# Reshaping a minibinder against an AAA family ATPase

The starting design is a 63-residue minibinder set against a largely helical surface of an AAA family ATPase from Alphaproteobacteria.

Target sequence: MTELFQRIAIVGCSGGGKSTLARALAARTDLPLIHLDREFWQPGWKDKPPEAWLARHTALINEPRWIIEGSYAATLPERAAAADLIVFVDLPRWQCLWRILRRTLTTYGRVRDDMAPGCPERFNIAFLRYIWNFRAQNNPRIERAITCHEAVRLNTRQSVDVWLESIEP

Starting binder: MSENFDEKDAELAIMYASDGIPGSYSSVRKILKKNGVSKEEFKAEFYRRVPEKKKTNVFHFEQ

Structure prediction before any mutation:
Amino acid sequence: MTELFQRIAIVGCSGGGKSTLARALAARTDLPLIHLDREFWQPGWKDKPPEAWLARHTALINEPRWIIEGSYAATLPERAAAADLIVFVDLPRWQCLWRILRRTLTTYGRVRDDMAPGCPERFNIAFLRYIWNFRAQNNPRIERAITCHEAVRLNTRQSVDVWLESIEP
Amino acid sequence: MSENFDEKDAELAIMYASDGIPGSYSSVRKILKKNGVSKEEFKAEFYRRVPEKKKTNVFHFEQ
């Protein structure tokens, strides 16, 4: 029951469904769920100072049981080394962009439940560009992590659902 | 890049710039200002340390 995976890292592009997968996985495994966006951002979309971010990230990965959802590729090497499994949600960037646009329109002005307080949804062209370029910016580091560690890649919504069903208690 | 750029500060700035998350460049700008490093100097050093990022244009410092 409890010996398969105790520390699971979920990475991938924003809009790819990482938070939804993470919540469903937490429900199946009873592992504590951590959203890195809630840890990195401060009210008013202010980034955490780098030293504080590194200290917080180190504290989180040193816990014995967790699901940590978020990419933050510069800190991924340490997170991957601590994790028992890396789940790479690798949906096509058009799907990620479309899901973000739809979410922005439907939740505009509200704070998502996987985001830090005081960070309401806003239309942000820079964020859309970031989504579009996510693979080019981050995939080399993510690919290295999944090559060196126990990992699963999920590149369609269907494969996410199938994999999640296979995690039946 | 010269030894004028504190190595710890350089590593922190590289970390944030390499993720390229919109809105996180304020910390990078603060570090550069503290160390007297221009955007152009930092961009050159970043691509020297992380050459695979040249194609991604991660230094789009929007105000």

The binder's first helix lays L12, M15 and Y16 around target P50, while its D19 reaches target A73 and A74. The following loop rests I21 and P22 against aromatic target residues. The second helix hydrogen-bonds to target D47, and a later loop meets target Q137.

All structures and outcomes here are computed, and none has been tested by experiment. Each variant is built on the working design, the best so far, and compared with it.

## I21→Y + S27→R

Binder I21, in the first loop, touches target W41, Y72 and Y130. Binder S27, in the second helix, hydrogen-bonds to target D47 and touches P50. The prediction for this pair is unfavorable.

Y21 hydrogen-bonds to target D47, R27 forms a salt bridge with it, and the binder shifts. Position 21 leaves target Y72 and Y130, which may cost more than the new bonds return.

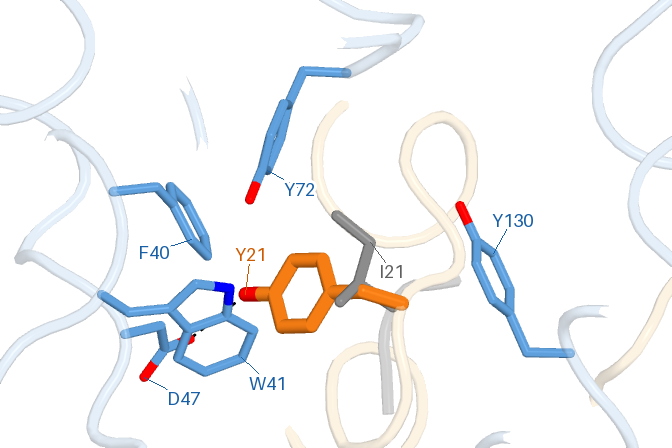
I21→Y near target F40, W41, D47, Y72 and Y130, with the old side chain gray, the new one orange and target residues blue. Here and below, any dashes link polar atoms that lie close in one sampled model; the discussion ignores those that don't recur across predictions.

## D19→R + S24→W

Consider swapping D19, which hydrogen-bonds to the target backbone at A73 and A74, along with loop residue S24, which touches target F40 and D47. Predicted affinity is sharply lowered.

The binder cannot be placed reliably, so there are no new contacts to read. Both side chains grow considerably, making crowding plausible.

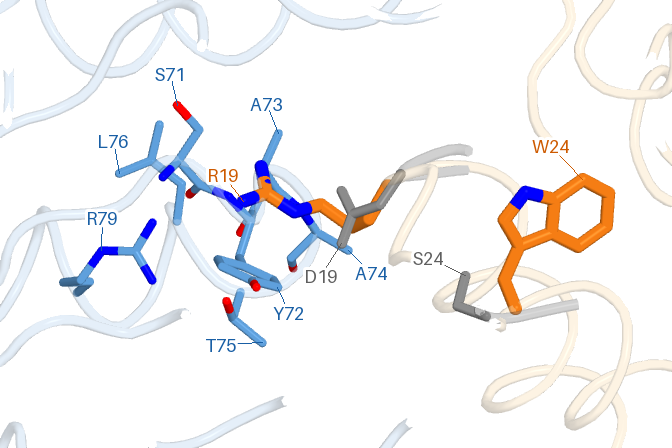
D19→R + S24→W laid onto the earlier pose, near target Y72, A73, A74 and T75.

## M15→S + S27→Y

Binder M15 lies against target P50, L54 and A74, and binder S27 bonds to target D47. Taken together, these swaps appear to strongly disfavor modelled binding.

No dependable arrangement emerges. Serine probably gives up hydrophobic packing, while tyrosine may be too bulky at position 27.

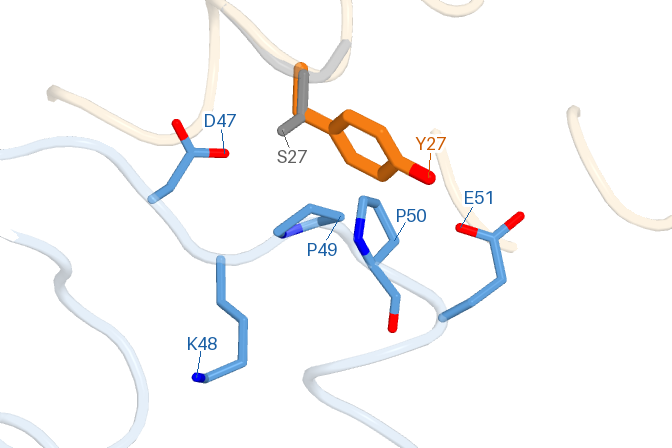
S27→Y laid onto the earlier pose, beside target D47 through E51.

## S18→D + S26→G

S18, in the binder's first helix, only grazes target A74 and R141. S26, in the second, hydrogen-bonds to target D47. The computed effect on binding is favorable.

D18 rests on target A74 and forms a salt bridge with R141, which binder E52 now also reaches. This charge pairing seems to outweigh the bond lost at position 26. Both swaps enter the working design.

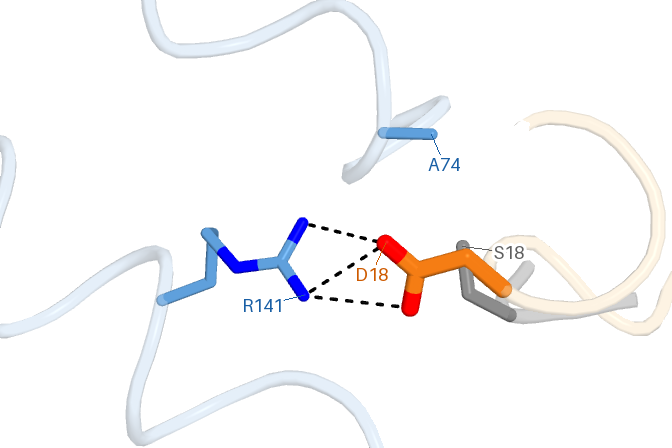
S18→D with target A74 and R141.

## M15→S + I21→M

Consider changing two hydrophobic binder residues: M15, now against target P50, W53, L54 and A74, and I21, against target F40, W41 and Y72. Expected affinity falls steeply.

The binder's placement becomes uncertain. This also happened with the earlier M15→S, which casts suspicion on the loss of methionine without isolating it.

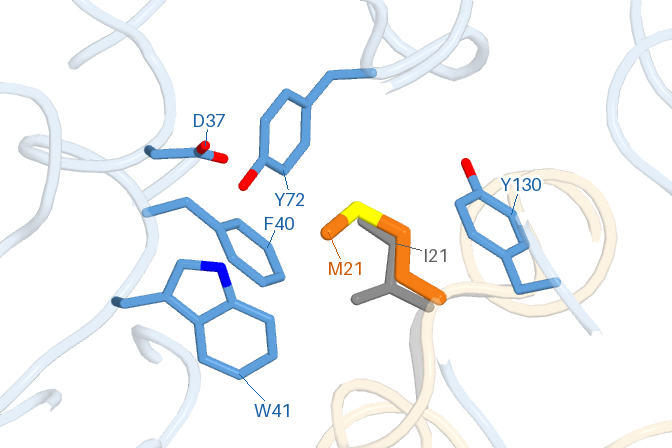
I21→M with target F40, W41, Y72 and Y130.

## P22→V + V58→N

In the binder's loops, P22 touches target A126 and Y130, and V58 touches target Q137. Together, the swaps appear to weigh heavily against predicted binding.

V22 keeps target A126 but loses Y130, while N58 still meets target Q137. So small a contact change hardly explains the drop. Proline restricts the backbone and may be holding the loop in shape.

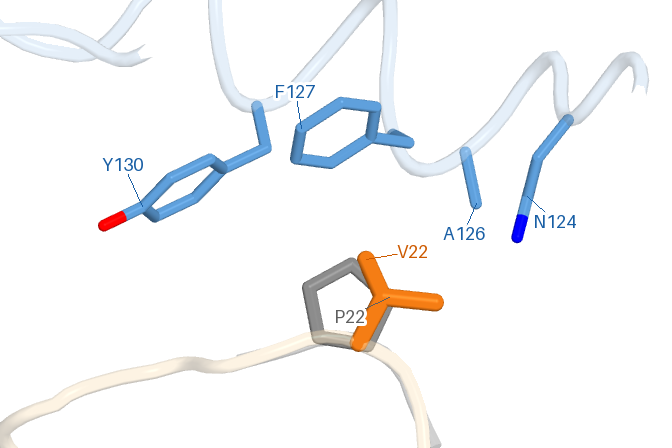
P22→V with target N124, A126, F127 and Y130.

## S27→K + V58→G

Binder S27 contacts target D47 and P50, and binder V58 leans on target Q137. The prediction is unfavorable.

K27 makes a salt bridge with target D47 but leaves P50, and G58 makes little contact. Binder M15 also slips off target P50 and W53, suggesting that the new charge pair comes at the expense of nearby packing.

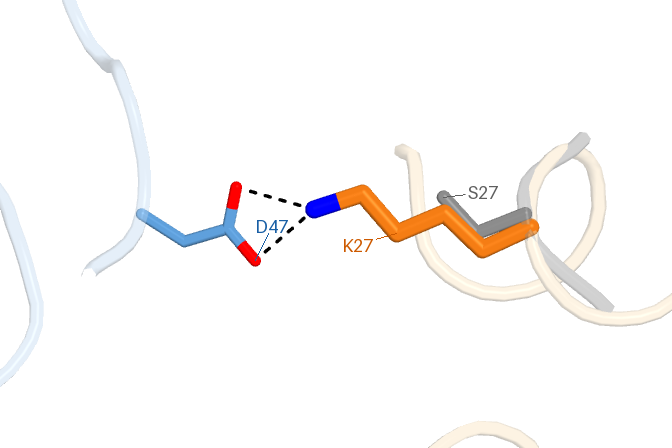
S27→K beside target D47, with the old binder laid onto the new pose.

## L12→R + D18→L

Consider two swaps in the first helix, where L12 touches target P50 and E51, and D18 pairs with target R141. Relative to the working design, predicted affinity is lowered.

R12 gains a salt bridge with target E51. L18 touches target A73, A74 and R141 but cannot complement the arginine's charge. The bridge gained may be worth less than the one surrendered.

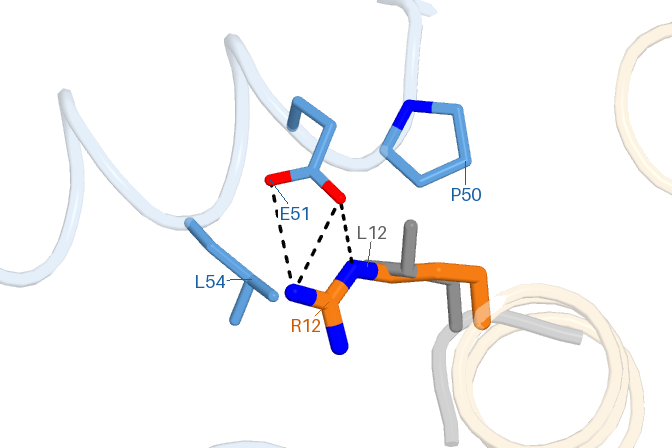
L12→R with target P50, E51 and L54.

## D19→Y + V58→G

Binder D19 touches target Y72 and bonds to the backbone of A73 and A74, while binder V58 meets target Q137. As a pair, the swaps appear to favor modelled binding.

Y19 nestles among target F40, W53, Y72 and A74 and hydrogen-bonds to W53 and T75. A ring tipped with a hydroxyl suits such an aromatic site with polar edges. G58 only brushes the target, so tyrosine is the likelier contributor, though it is not tested alone. Both swaps are carried forward.

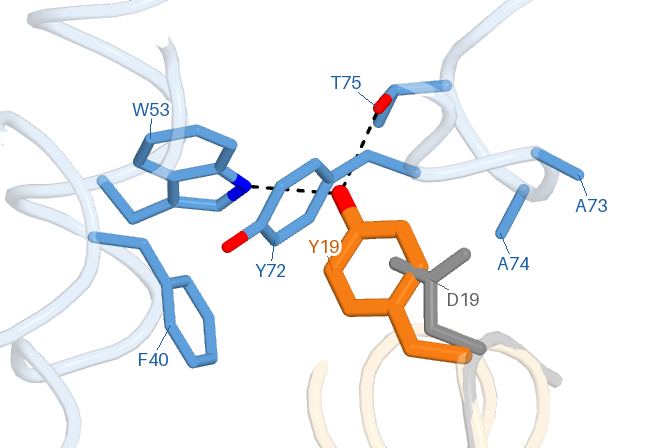
D19→Y with target F40, W53, Y72, A73, A74 and T75.

## D18→Q + Y19→V

Binder D18 pairs with target R141, and its neighbor Y19 occupies the aromatic site. The computed effect is strongly unfavorable.

The binder moves, with Q18 bonding to target Q137 and V19 touching target F40 and W41. Binder L12 and M15 leave target P50. Removing both the charge and the ring probably unseats the first helix.

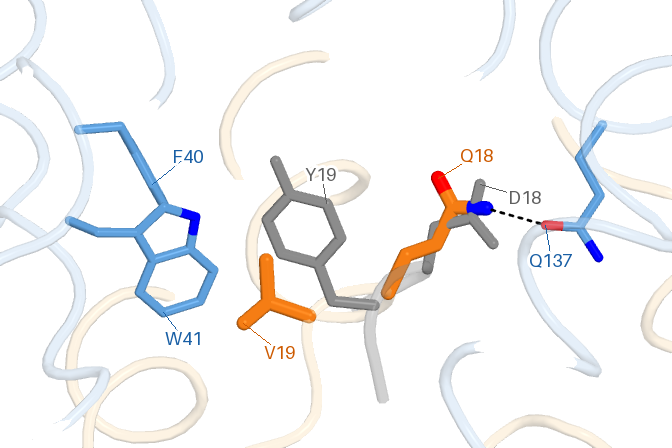
D18→Q + Y19→V near target F40, W41 and Q137, with the old binder laid onto the new pose.

## Y16→I + G20→A

Consider replacing binder Y16, which contacts target F40, D47, P50 and W53 and bonds to the K48 backbone, along with loop residue G20, which skims target Y130. Predicted affinity is greatly lowered.

I16 retains only target F40 and P50, and A20 adds no contact. Isoleucine lacks tyrosine's reach and hydroxyl, a likely cause, although alanine could also strain the loop.

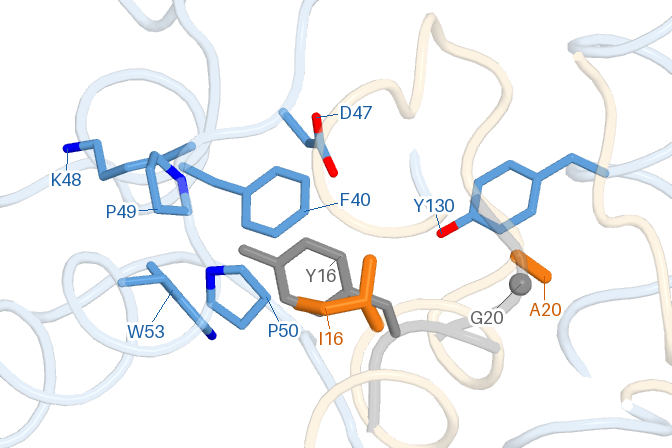
Y16→I + G20→A with target F40, D47, K48, P50, W53 and Y130.

## Y19→M + K53→R

Binder Y19 hydrogen-bonds to target W53 and T75, and K53, in the later loop, rests on target Q137. Taken together, the swaps appear to strongly disfavor computed binding.

M19 touches target F40 and Y72 without those bonds, suggesting that hydrophobic bulk alone is insufficient. R53 bonds to the backbone of target Q137 but puts positive charge near target R141.

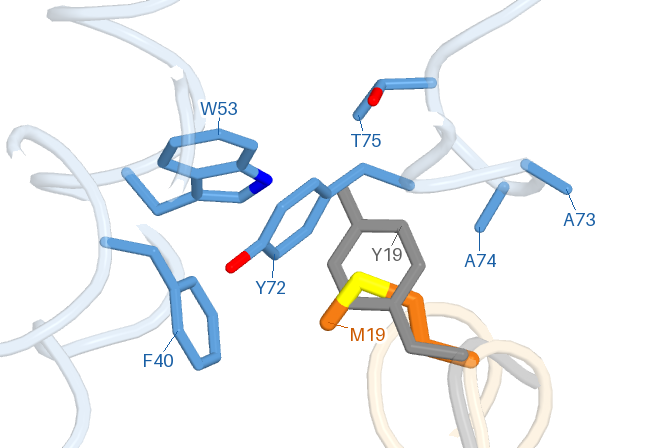
Y19→M with target F40, W53, Y72 and T75.

## Y19→K + V50→D

Binder Y19 fills the aromatic site, while loop residue V50 scarcely reaches target R141. The prediction is highly unfavorable.

The binder repositions, leaving K19 against target F40, W41 and Y72, and D50 forms no salt bridge with target R141. A flexible, charged lysine is probably a poor substitute for the ring.

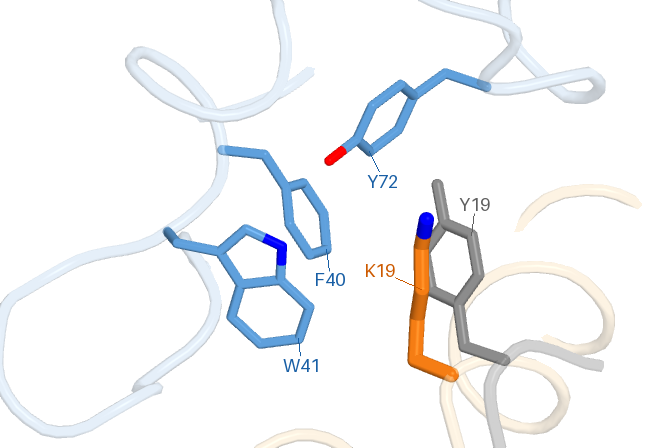
Y19→K near target F40, W41 and Y72, with the old binder laid onto the new pose.

## S24→K + E52→R

Consider adding positive charge to both binder loops, where S24 touches target F40 and W41, and E52 forms salt bridges with target R141 and R144. Expected affinity drops sharply.

The model yields no trustworthy placement. R52 would plausibly repel the target's arginines, and lysine may crowd position 24.

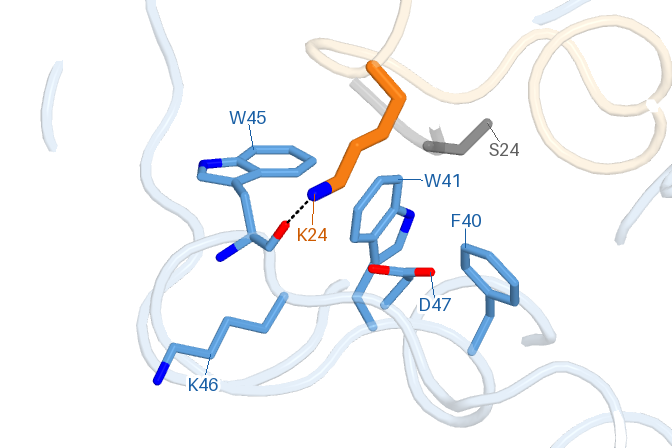
S24→K with target F40, W41, W45, K46 and D47.

## Y16→T + E52→A

Binder Y16 spans target F40, D47, P50 and W53, and binder E52 pairs with target R141 and R144. Jointly, these swaps appear to weaken predicted binding greatly.

T16 hardly reaches the target, and A52 has no lasting contact. Binder G26 and S27 also lose their backbone bonds to target D47, so the damage likely extends beyond the swapped positions.

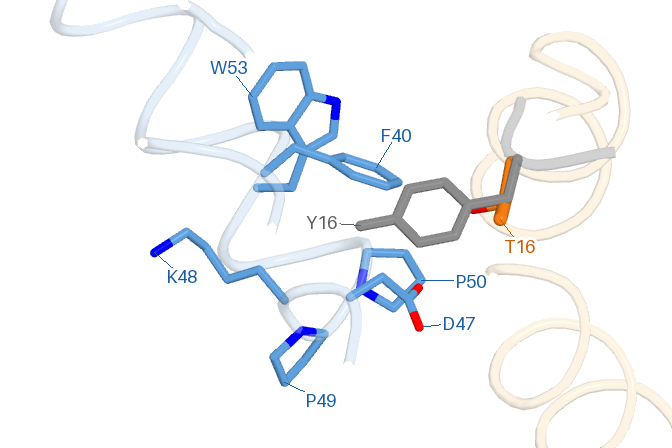
Y16→T with target F40, D47, K48, P50 and W53.

## Y19→D + S27→A

This variant returns the aromatic site's Y19 to aspartate and removes the S27 hydroxyl that bonds to target D47. The computed effect is unfavorable.

D19 recovers its bonds to the target backbone at A73 and A74 but misses F40, W53 and T75. A27 keeps its backbone bond to target D47 and its contact with P50. These remaining interactions may explain why the loss is milder than with other replacements of Y19.

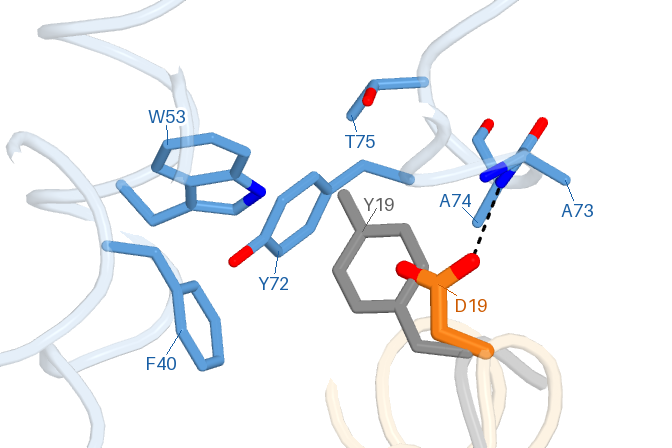
Y19→D with target F40, W53, Y72, A73, A74 and T75.

## K8→R + V28→I

Consider swapping K8, a first-helix residue that forms a salt bridge with target E51, and V28, a second-helix residue with no regular target contact. Relative to the working design, predicted affinity is raised.

R8 keeps the bridge, I28 stays off the target, and binder M15 and I21 lose some packing. The contacts do not explain the gain, though isoleucine might support the binder's own fold. Both swaps join the working design.

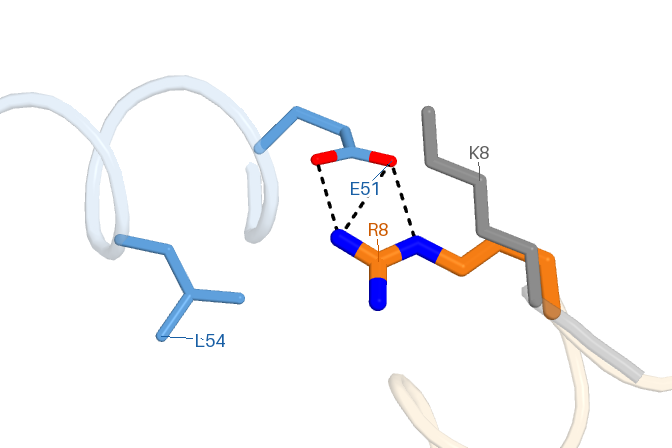
K8→R with target E51 and L54.

## Y16→I + E52→Q

Binder Y16 sits against target P50 and its neighbors and bonds to the K48 backbone. Binder E52 pairs with target R141 and R144. Taken together, the swaps appear to strongly disfavor modelled binding.

The complex is too uncertain to interpret in detail. Glutamine keeps glutamate's size without its charge, so both salt bridges and aromatic packing are probably lost.

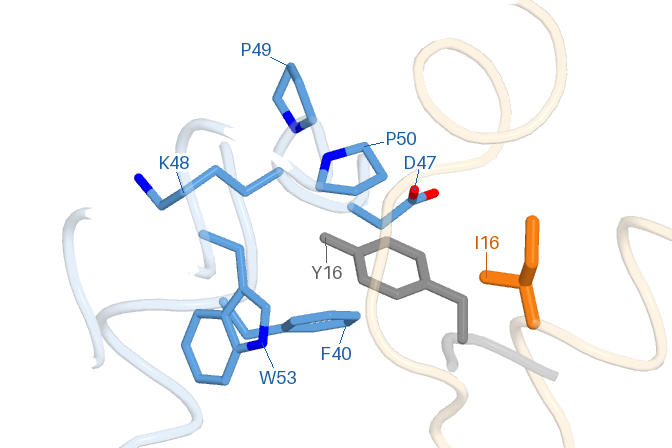
Y16→I laid onto the earlier pose, near target F40, D47, K48, P50 and W53.

## The final design

The best design carries K8→R + S18→D + D19→Y + S26→G + V28→I + V58→G. It is predicted to bind far better than the start, with a confidently modelled interface.

Final binder: MSENFDERDAELAIMYADYGIPGSYGSIRKILKKNGVSKEEFKAEFYRRVPEKKKTNGFHFEQ

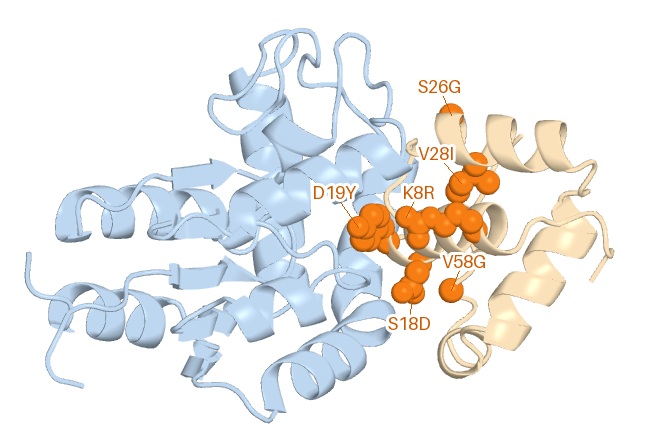
The whole final complex, with the target pale blue, the binder pale orange and side chains that differ from the start as orange spheres.

## What this target wants from a binder

Because the swaps come in pairs, preferences at single positions are inferences. The predictions favor tyrosines at binder positions 16 and 19, where the rings meet target F40 and W53 and also supply hydrogen bonds. Around them, they favor keeping hydrophobic L12, M15 and I21, with proline at 22.

They also favor complementary charge: acidic binder residues at 18 and 52 facing target R141, with 52 also reaching target R144, and a basic residue at 8 facing target E51. Small residues suit binder positions 24, 26 and 27, with serine at 27 offering both backbone and hydroxyl to target D47.

The predictions argue against replacing either tyrosine, shrinking M15, adding bulk at 24 or 27, or removing the negative charge at 18 or 52. A new salt bridge is no guarantee of better predicted binding, particularly when existing packing is lost along the way.